Client: My target is a response regulatory domain-containing protein from Ignavibacteria: MEAKPKILVLEDDDIIKQVYRALFTKTSEFDLVFCKNDTEIQEELAKNHFDLFLIDLGLGQGKDGVEIIRDLRQIEEYRTTPIMVITAYTTMKDERDCLIAGATKFIRKPFDNNKIRNEIKNLTANIS

My starting nanobody is: QVQLVESGGALVQPGGSLRLSCAASGFSISISVMRWYRQAPGKEREWVAGMAPYYNVTSYEDSVKGRFTISRDDARNTVYLQMNSLKPEDTAVYYCNVRIRGEYWGQGTQVTVSS

Modelled complex:
Amino acid sequence: MEAKPKILVLEDDDIIKQVYRALFTKTSEFDLVFCKNDTEIQEELAKNHFDLFLIDLGLGQGKDGVEIIRDLRQIEEYRTTPIMVITAYTTMKDERDCLIAGATKFIRKPFDNNKIRNEIKNLTANIS
Amino acid sequence: QVQLVESGGALVQPGGSLRLSCAASGFSISISVMRWYRQAPGKEREWVAGMAPYYNVTSYEDSVKGRFTISRDDARNTVYLQMNSLKPEDTAVYYCNVRIRGEYWGQGTQVTVSS
């Protein structure tokens, strides 16, 4: 039996967490683990393997997001693991900085729920 | 070639202490998440402790918190599991684990806690 891909979601807003849970309720395709900050991310990394990182950035969190992406890419286990950044507040420079730090995809809010689901499916299907 | 070799397993009395070692080769533990698992007879392999490579972040399964300590020696490329206050339910084969484009396990080392 093939285990479900496990996704780490950086998001601390309970309403947004429910949006992400709802994206996958019908199919139960993915195992979602939510972290509210970098400390919780590191604790989860010591325990679990993750197949995708979803970094949902709020207003003014761009700098912190870049550092989190860099830290993930310094870990041998996650050198090539997909990292999706999702944010409402971005310049071309913010997007460039995230991609240079090692993000795989950058998605601006508002987003189409089906597009996000399909992107996650595509990115995790190539990790087998 | 990635290899993990566990050692240090033994028969000990309840309340005793034991230190397990995991000698790694073919990669650097200093940039890897290193994990310990155990498997008791007739049971599924379960995670025990892990160590992320930066900031010395460790995490433990609830039943071993305060009794077990994971540590590493980067110069020897070796990970340790210090086990104190051992209980009969800690009896298991202990495995070292790393994930580098694939998952690698050592052969395991037997820990038996019995009076």

How does it sit?

Consultant: All structures and binding effects here are computed and await experimental testing. Numbering runs sequentially along each chain. The nanobody covers two neighbouring target stretches, Gln42 to His49 and Gln74 to Glu77, each running from helix into loop. Its CDR1 Arg35 hydrogen-bonds to the target's Leu45, Lys47 and Asn48 backbone and forms a salt bridge with Glu77. Framework Trp47 bonds to the target's Ala46 backbone, CDR2 lies across both helices, and CDR3 meets the loops.

Client: What happens with serine in place of the nanobody's Arg35, and tryptophan in place of both Tyr55 and Arg99?

Consultant: Predicted binding is much weaker, with no reliable pose. Serine probably cannot span Arg35's network, and Arg99's original hydrogen bond to the target's His49 is also at stake.

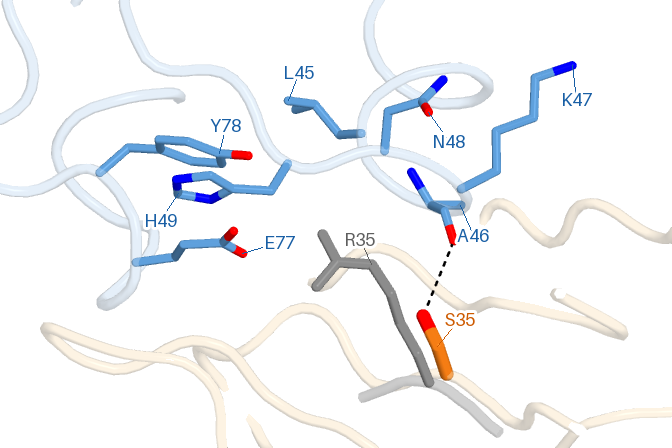
Serine in place of Arg35 near target Leu45, Lys47 and Glu77, with the old side chain gray, the new orange and the target blue. The close-ups each come from a single predicted structure, whose polar contacts are dashed; the description keeps to bonds found in a majority of the models.

Client: Valine in place of Ser59, and alanine in place of Ile100?

Consultant: Predicted binding is reduced, and the pose is uncertain. Ser59 only grazes the target, while Ile100 rests against its Glu76, so lost packing may contribute.

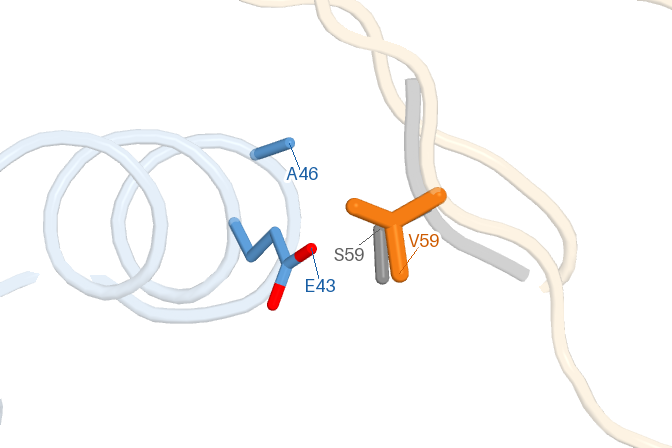
Valine in place of Ser59, beside target Glu43 and Ala46.

Client: Lysine in place of Arg35 and Arg99, phenylalanine in place of Tyr55, and asparagine in place of Thr58?

Consultant: Predicted binding is greatly reduced, without a dependable pose. Lysine keeps the charge but lacks arginine's branched hydrogen-bonding tip. That may matter, though no substitution is isolated.

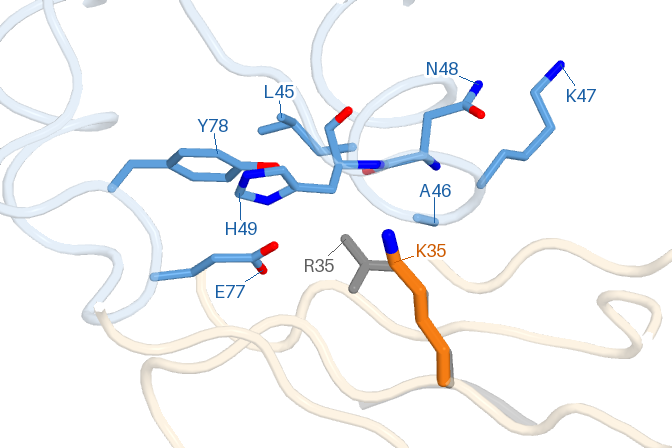
Lysine in place of Arg35, near target Lys47, Asn48 and Glu77.

Client: Leucine in place of both those arginines, with histidine in place of Tyr54?

Consultant: Again predicted binding is far weaker, and placement is unclear. Leucine can supply neither arginine's polar bonds, and histidine replaces a ring that packs against the target's Gln74 and Ile75.

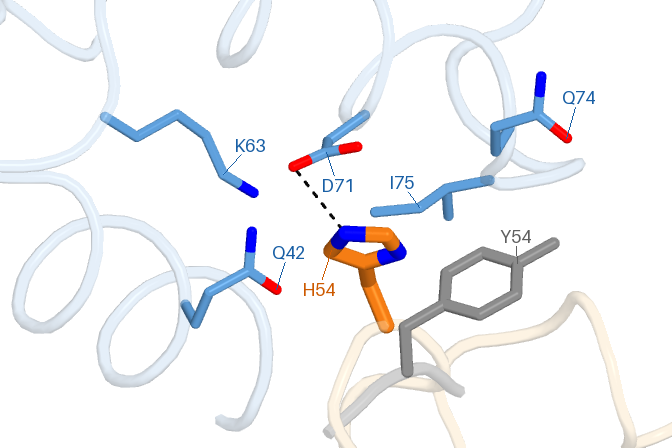
Histidine in place of Tyr54, near target Gln74 and Ile75.

Client: Asparagine in place of Gly50 and Val57, and aspartate in place of Tyr54?

Consultant: Predicted binding is sharply reduced, with no settled pose. Aspartate probably suits the target's greasy Ile75 poorly, and asparagine at 50 may crowd its Ala46.

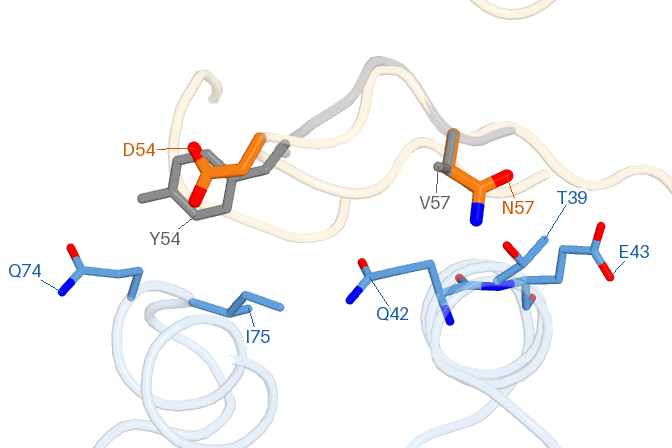
Aspartate in place of Tyr54 and asparagine in place of Val57, overlaid on the earlier pose near target Gln42 and Ile75.

Client: Aspartate in place of Ser32, tyrosine in place of Pro53, and phenylalanine in place of Tyr55?

Consultant: This gives much weaker predicted binding and no trustworthy pose. Aspartate may repel the target's nearby Glu76, while losing proline, which packs on target Ile75, could reshape CDR2.

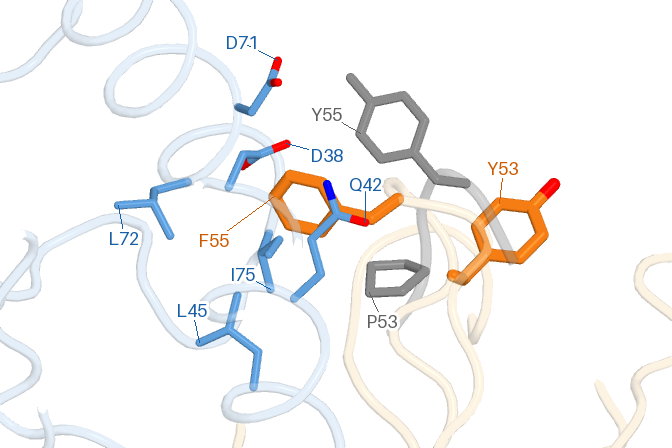
Phenylalanine in place of Tyr55 and tyrosine in place of Pro53, near target Asp71 and Ile75.

Client: Glycine in place of Arg35, and lysine in place of Arg99?

Consultant: Predicted binding is far weaker, and the pose is unresolved. Glycine has no side chain to reach the target's backbone or Glu77, a likely cost.

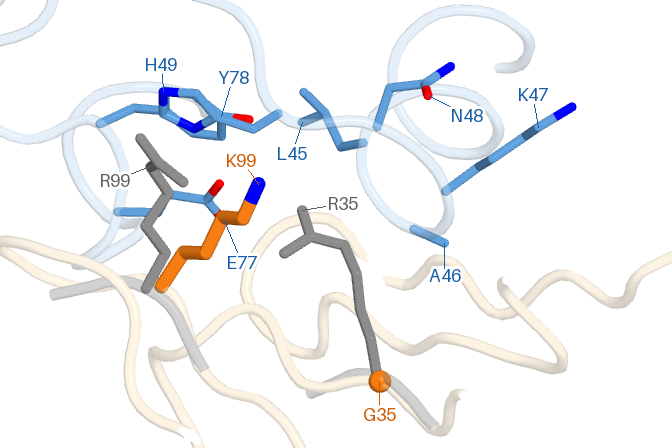
Glycine in place of Arg35 and lysine in place of Arg99, overlaid on the earlier pose near target His49 and Glu77.

Client: Leucine in place of Ala52, and threonine in place of Val57?

Consultant: Predicted binding is much stronger, making this the best design so far. Where alanine hardly reaches the helix, leucine packs against the target's Gln42, Leu45 and Ala46. Threonine gives up valine's contact with target Glu43, but hydrogen-bonds to Gln42. Either or both could explain the gain.

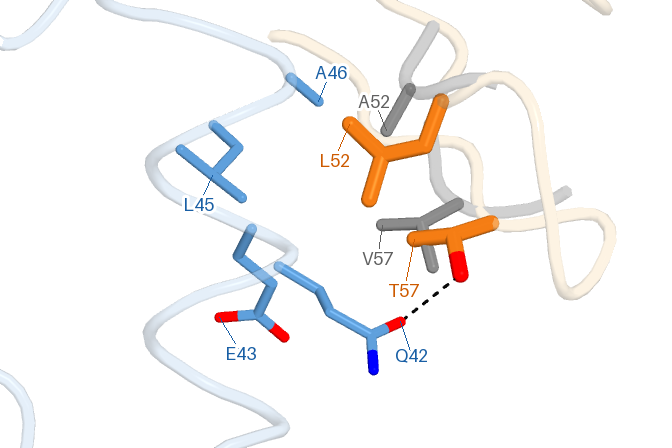
Leucine in place of Ala52 and threonine in place of Val57, beside target Gln42, Leu45 and Ala46.

Client: Building on that, asparagine in place of Ser32 and Ser59, and leucine in place of Tyr54?

Consultant: Predicted binding is improved, so all three carry forward. Both serines only brush the target, whereas the longer Asn32 hydrogen-bonds to its Glu76 and Asn59 to its Glu43 backbone. Leu54 retains packing on target Ile75 and trades Asp71 for Gln74.

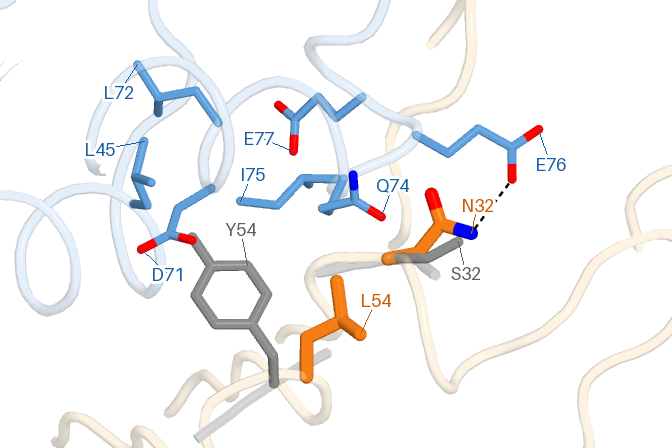
Leucine in place of Tyr54 and asparagine in place of Ser32, near target Gln74, Ile75 and Glu76.

Client: Valine in place of Arg35, tyrosine in place of Gly50, serine in place of Arg99, and lysine in place of Ile100?

Consultant: Against the best design so far, predicted binding is greatly reduced, with no credible pose. Both arginines give way to short side chains, and tyrosine may be too bulky beside the target's Ala46.

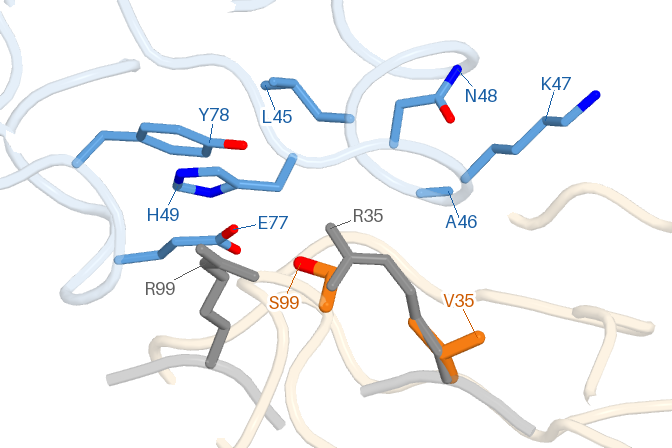
Valine in place of Arg35 and serine in place of Arg99, overlaid on the earlier pose near target His49 and Glu77.

Client: Histidine in place of Val33, and lysine in place of Ile100?

Consultant: Predicted binding is much weaker. Lysine adds a salt bridge to the target's Glu76, and histidine, unlike the loosely touching valine, bonds to its Leu45 and Ala46 backbone. But the nanobody's Arg35 loses its bonds to those residues and Lys47, suggesting that histidine displaces it.

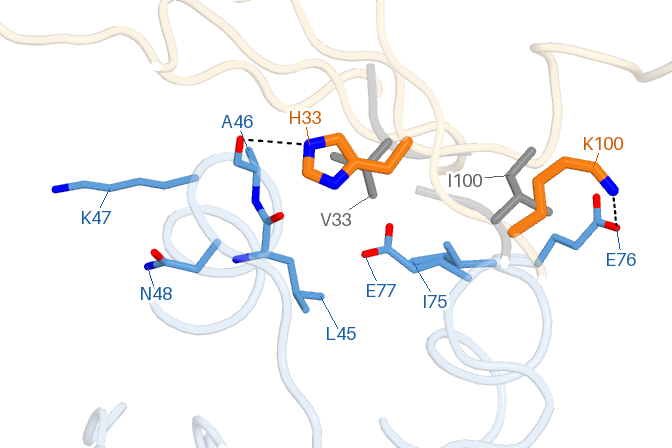
Histidine in place of Val33 and lysine in place of Ile100, near target Leu45, Ala46 and Glu76.

Client: Phenylalanine in place of Tyr55, and alanine in place of Asn59?

Consultant: Predicted binding is essentially unchanged, so neither is kept. Phenylalanine adds the target's Ile75 to tyrosine's contacts with Gln42 and Asp71, while alanine drops the bond to its Glu43 backbone. These may cancel.

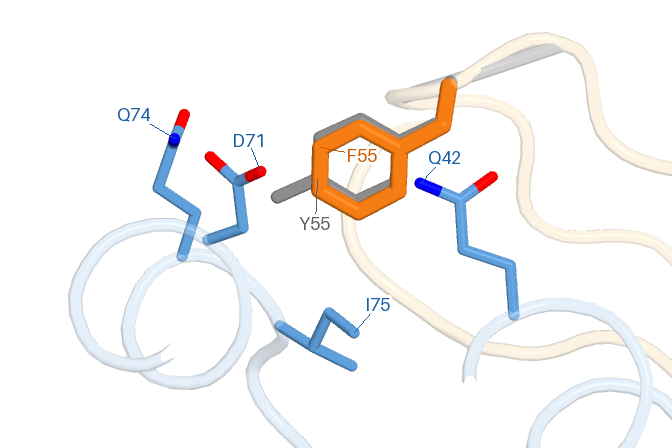
Phenylalanine in place of Tyr55, near target Gln42, Asp71 and Ile75.

Client: Aspartate in place of Arg35, and alanine in place of Arg101?

Consultant: Far weaker predicted binding results, with no clear pose. Arg101 has no lasting target contact, so the likelier cause is aspartate, which cannot donate Arg35's hydrogen bonds and may repel the target's Glu77.

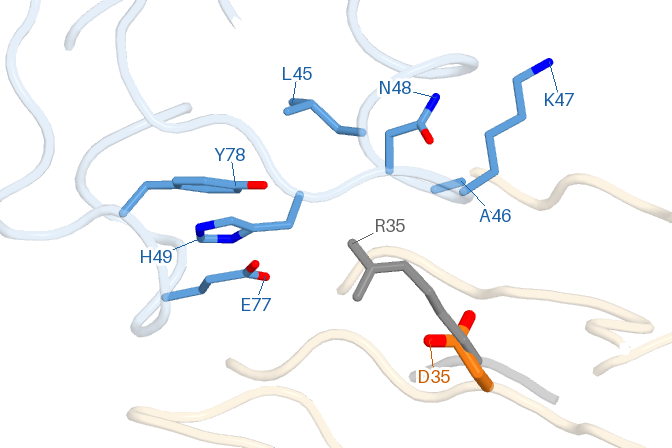
Aspartate in place of Arg35, near target Lys47, Asn48 and Glu77.

Client: Phenylalanine in place of Val33, and glutamine in place of Arg99?

Consultant: Predicted binding is sharply reduced. The ring packs against the target's Leu45, Ile75 and Tyr78, but the nanobody's Arg35 loses its bond to the target's Lys47 backbone. Glutamine still touches target His49, without arginine's hydrogen bond. Either loss could matter.

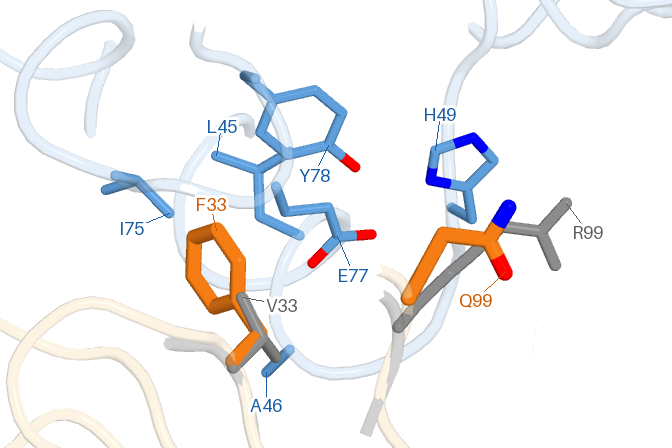
Phenylalanine in place of Val33 and glutamine in place of Arg99, near target Leu45, His49 and Tyr78.

Client: Leucine in place of both Val33 and Ile100?

Consultant: Predicted binding is weaker. Leu33 reaches that same hydrophobic patch, and Leu100 keeps contact with the target's Glu76. However, the nanobody's Asn32 and Arg35 lose their bonds to target Glu76 and Lys47 respectively, perhaps because CDR1 shifts.

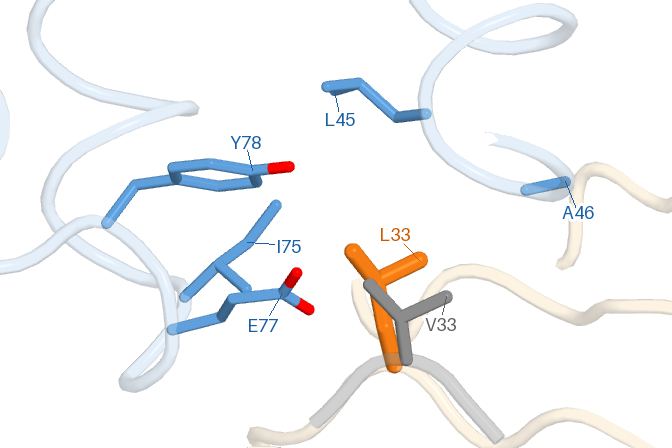
Leucine in place of Val33, near target Leu45, Ile75 and Tyr78.

Client: Isoleucine in place of Val33 and Thr57, and serine in place of Asn59?

Consultant: This round leaves predicted binding about the same, and nothing carries forward. Ile33 packs against the target's Leu45 and Ile75, possibly offsetting the lost hydrogen bonds to its Gln42 and Glu43.

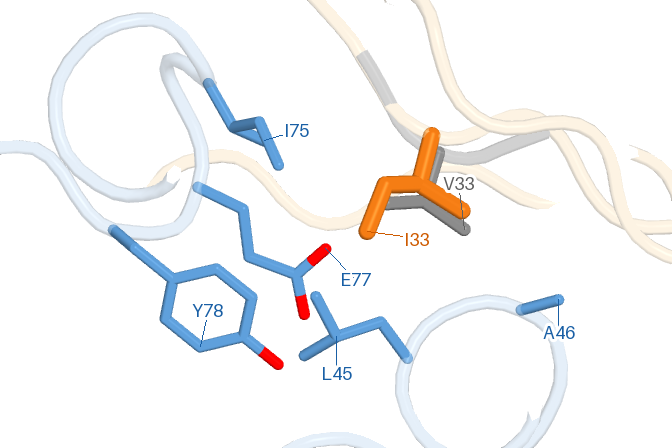
Isoleucine in place of Val33, near target Leu45 and Ile75.

Client: Isoleucine in place of Val33, phenylalanine in place of Tyr55, aspartate in place of Asn56, and arginine in place of Gly102?

Consultant: Predicted binding is stronger, and all four are kept. Ile33 packs against the target's Leu45, Ile75 and Tyr78, and Phe55 also reaches Ile75, this time with no hydrogen bonds sacrificed. That plausibly helps. Positions 56 and 102 make no stable target contact, so contacts cannot explain any contribution from them.

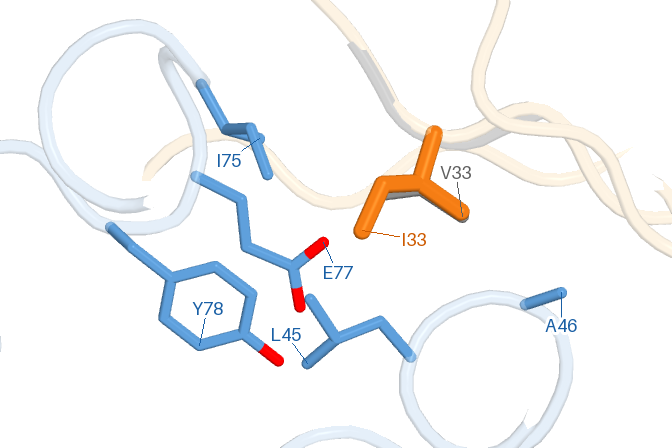
Isoleucine in place of Val33, with target Leu45, Ile75 and Tyr78.

Client: Lysine in place of Arg35, and asparagine in place of Ile100?

Consultant: Predicted binding is roughly unchanged, so the best design so far stands. Lysine retains only Lys47 among Arg35's target partners. Asn100 still touches the target's Glu76, though Asn32's bond there disappears. The nanobody's Arg99 gains a salt bridge with target Glu77, which may compensate.

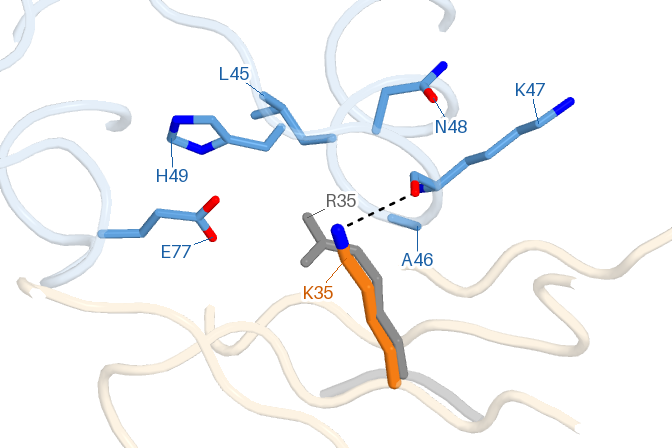
Lysine in place of Arg35, near target Lys47 and Glu77.

Client: Which design is best overall?

Consultant: The one from round seventeen, with a confidently modelled interface and much stronger predicted binding than the start: QVQLVESGGALVQPGGSLRLSCAASGFSISINIMRWYRQAPGKEREWVAGMLPLFDTTNYEDSVKGRFTISRDDARNTVYLQMNSLKPEDTAVYYCNVRIRREYWGQGTQVTVSS

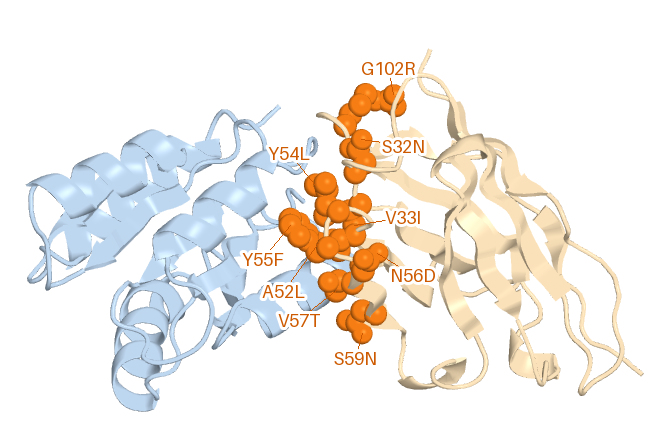
The final complex, with the target pale blue, the nanobody pale orange and side chains differing from the start as orange spheres.

Client: What does this target want from a binder?

Consultant: The predictions favor long, positive side chains at nanobody positions 35 and 99, facing the target's Leu45 to His49 stretch and Glu77. Arginine is the safest choice, though lysine at 35 is tolerated in one design retaining Arg99.

They also favor hydrophobic packing around the target's Leu45 and Ile75, from Ile33, Leu52, Leu54 and Phe55. At the edges, neutral polar Asn32, Thr57 and Asn59 bond to target Glu76, Gln42 and Glu43, while Ile31 and Trp47 retain their bonds to the target's backbone.

They argue against short or acidic residues at 35, aspartate at 32 or 54, and histidine, phenylalanine or leucine at 33, although each appears only alongside other substitutions. Added contacts seem most useful when the existing hydrogen bonds survive.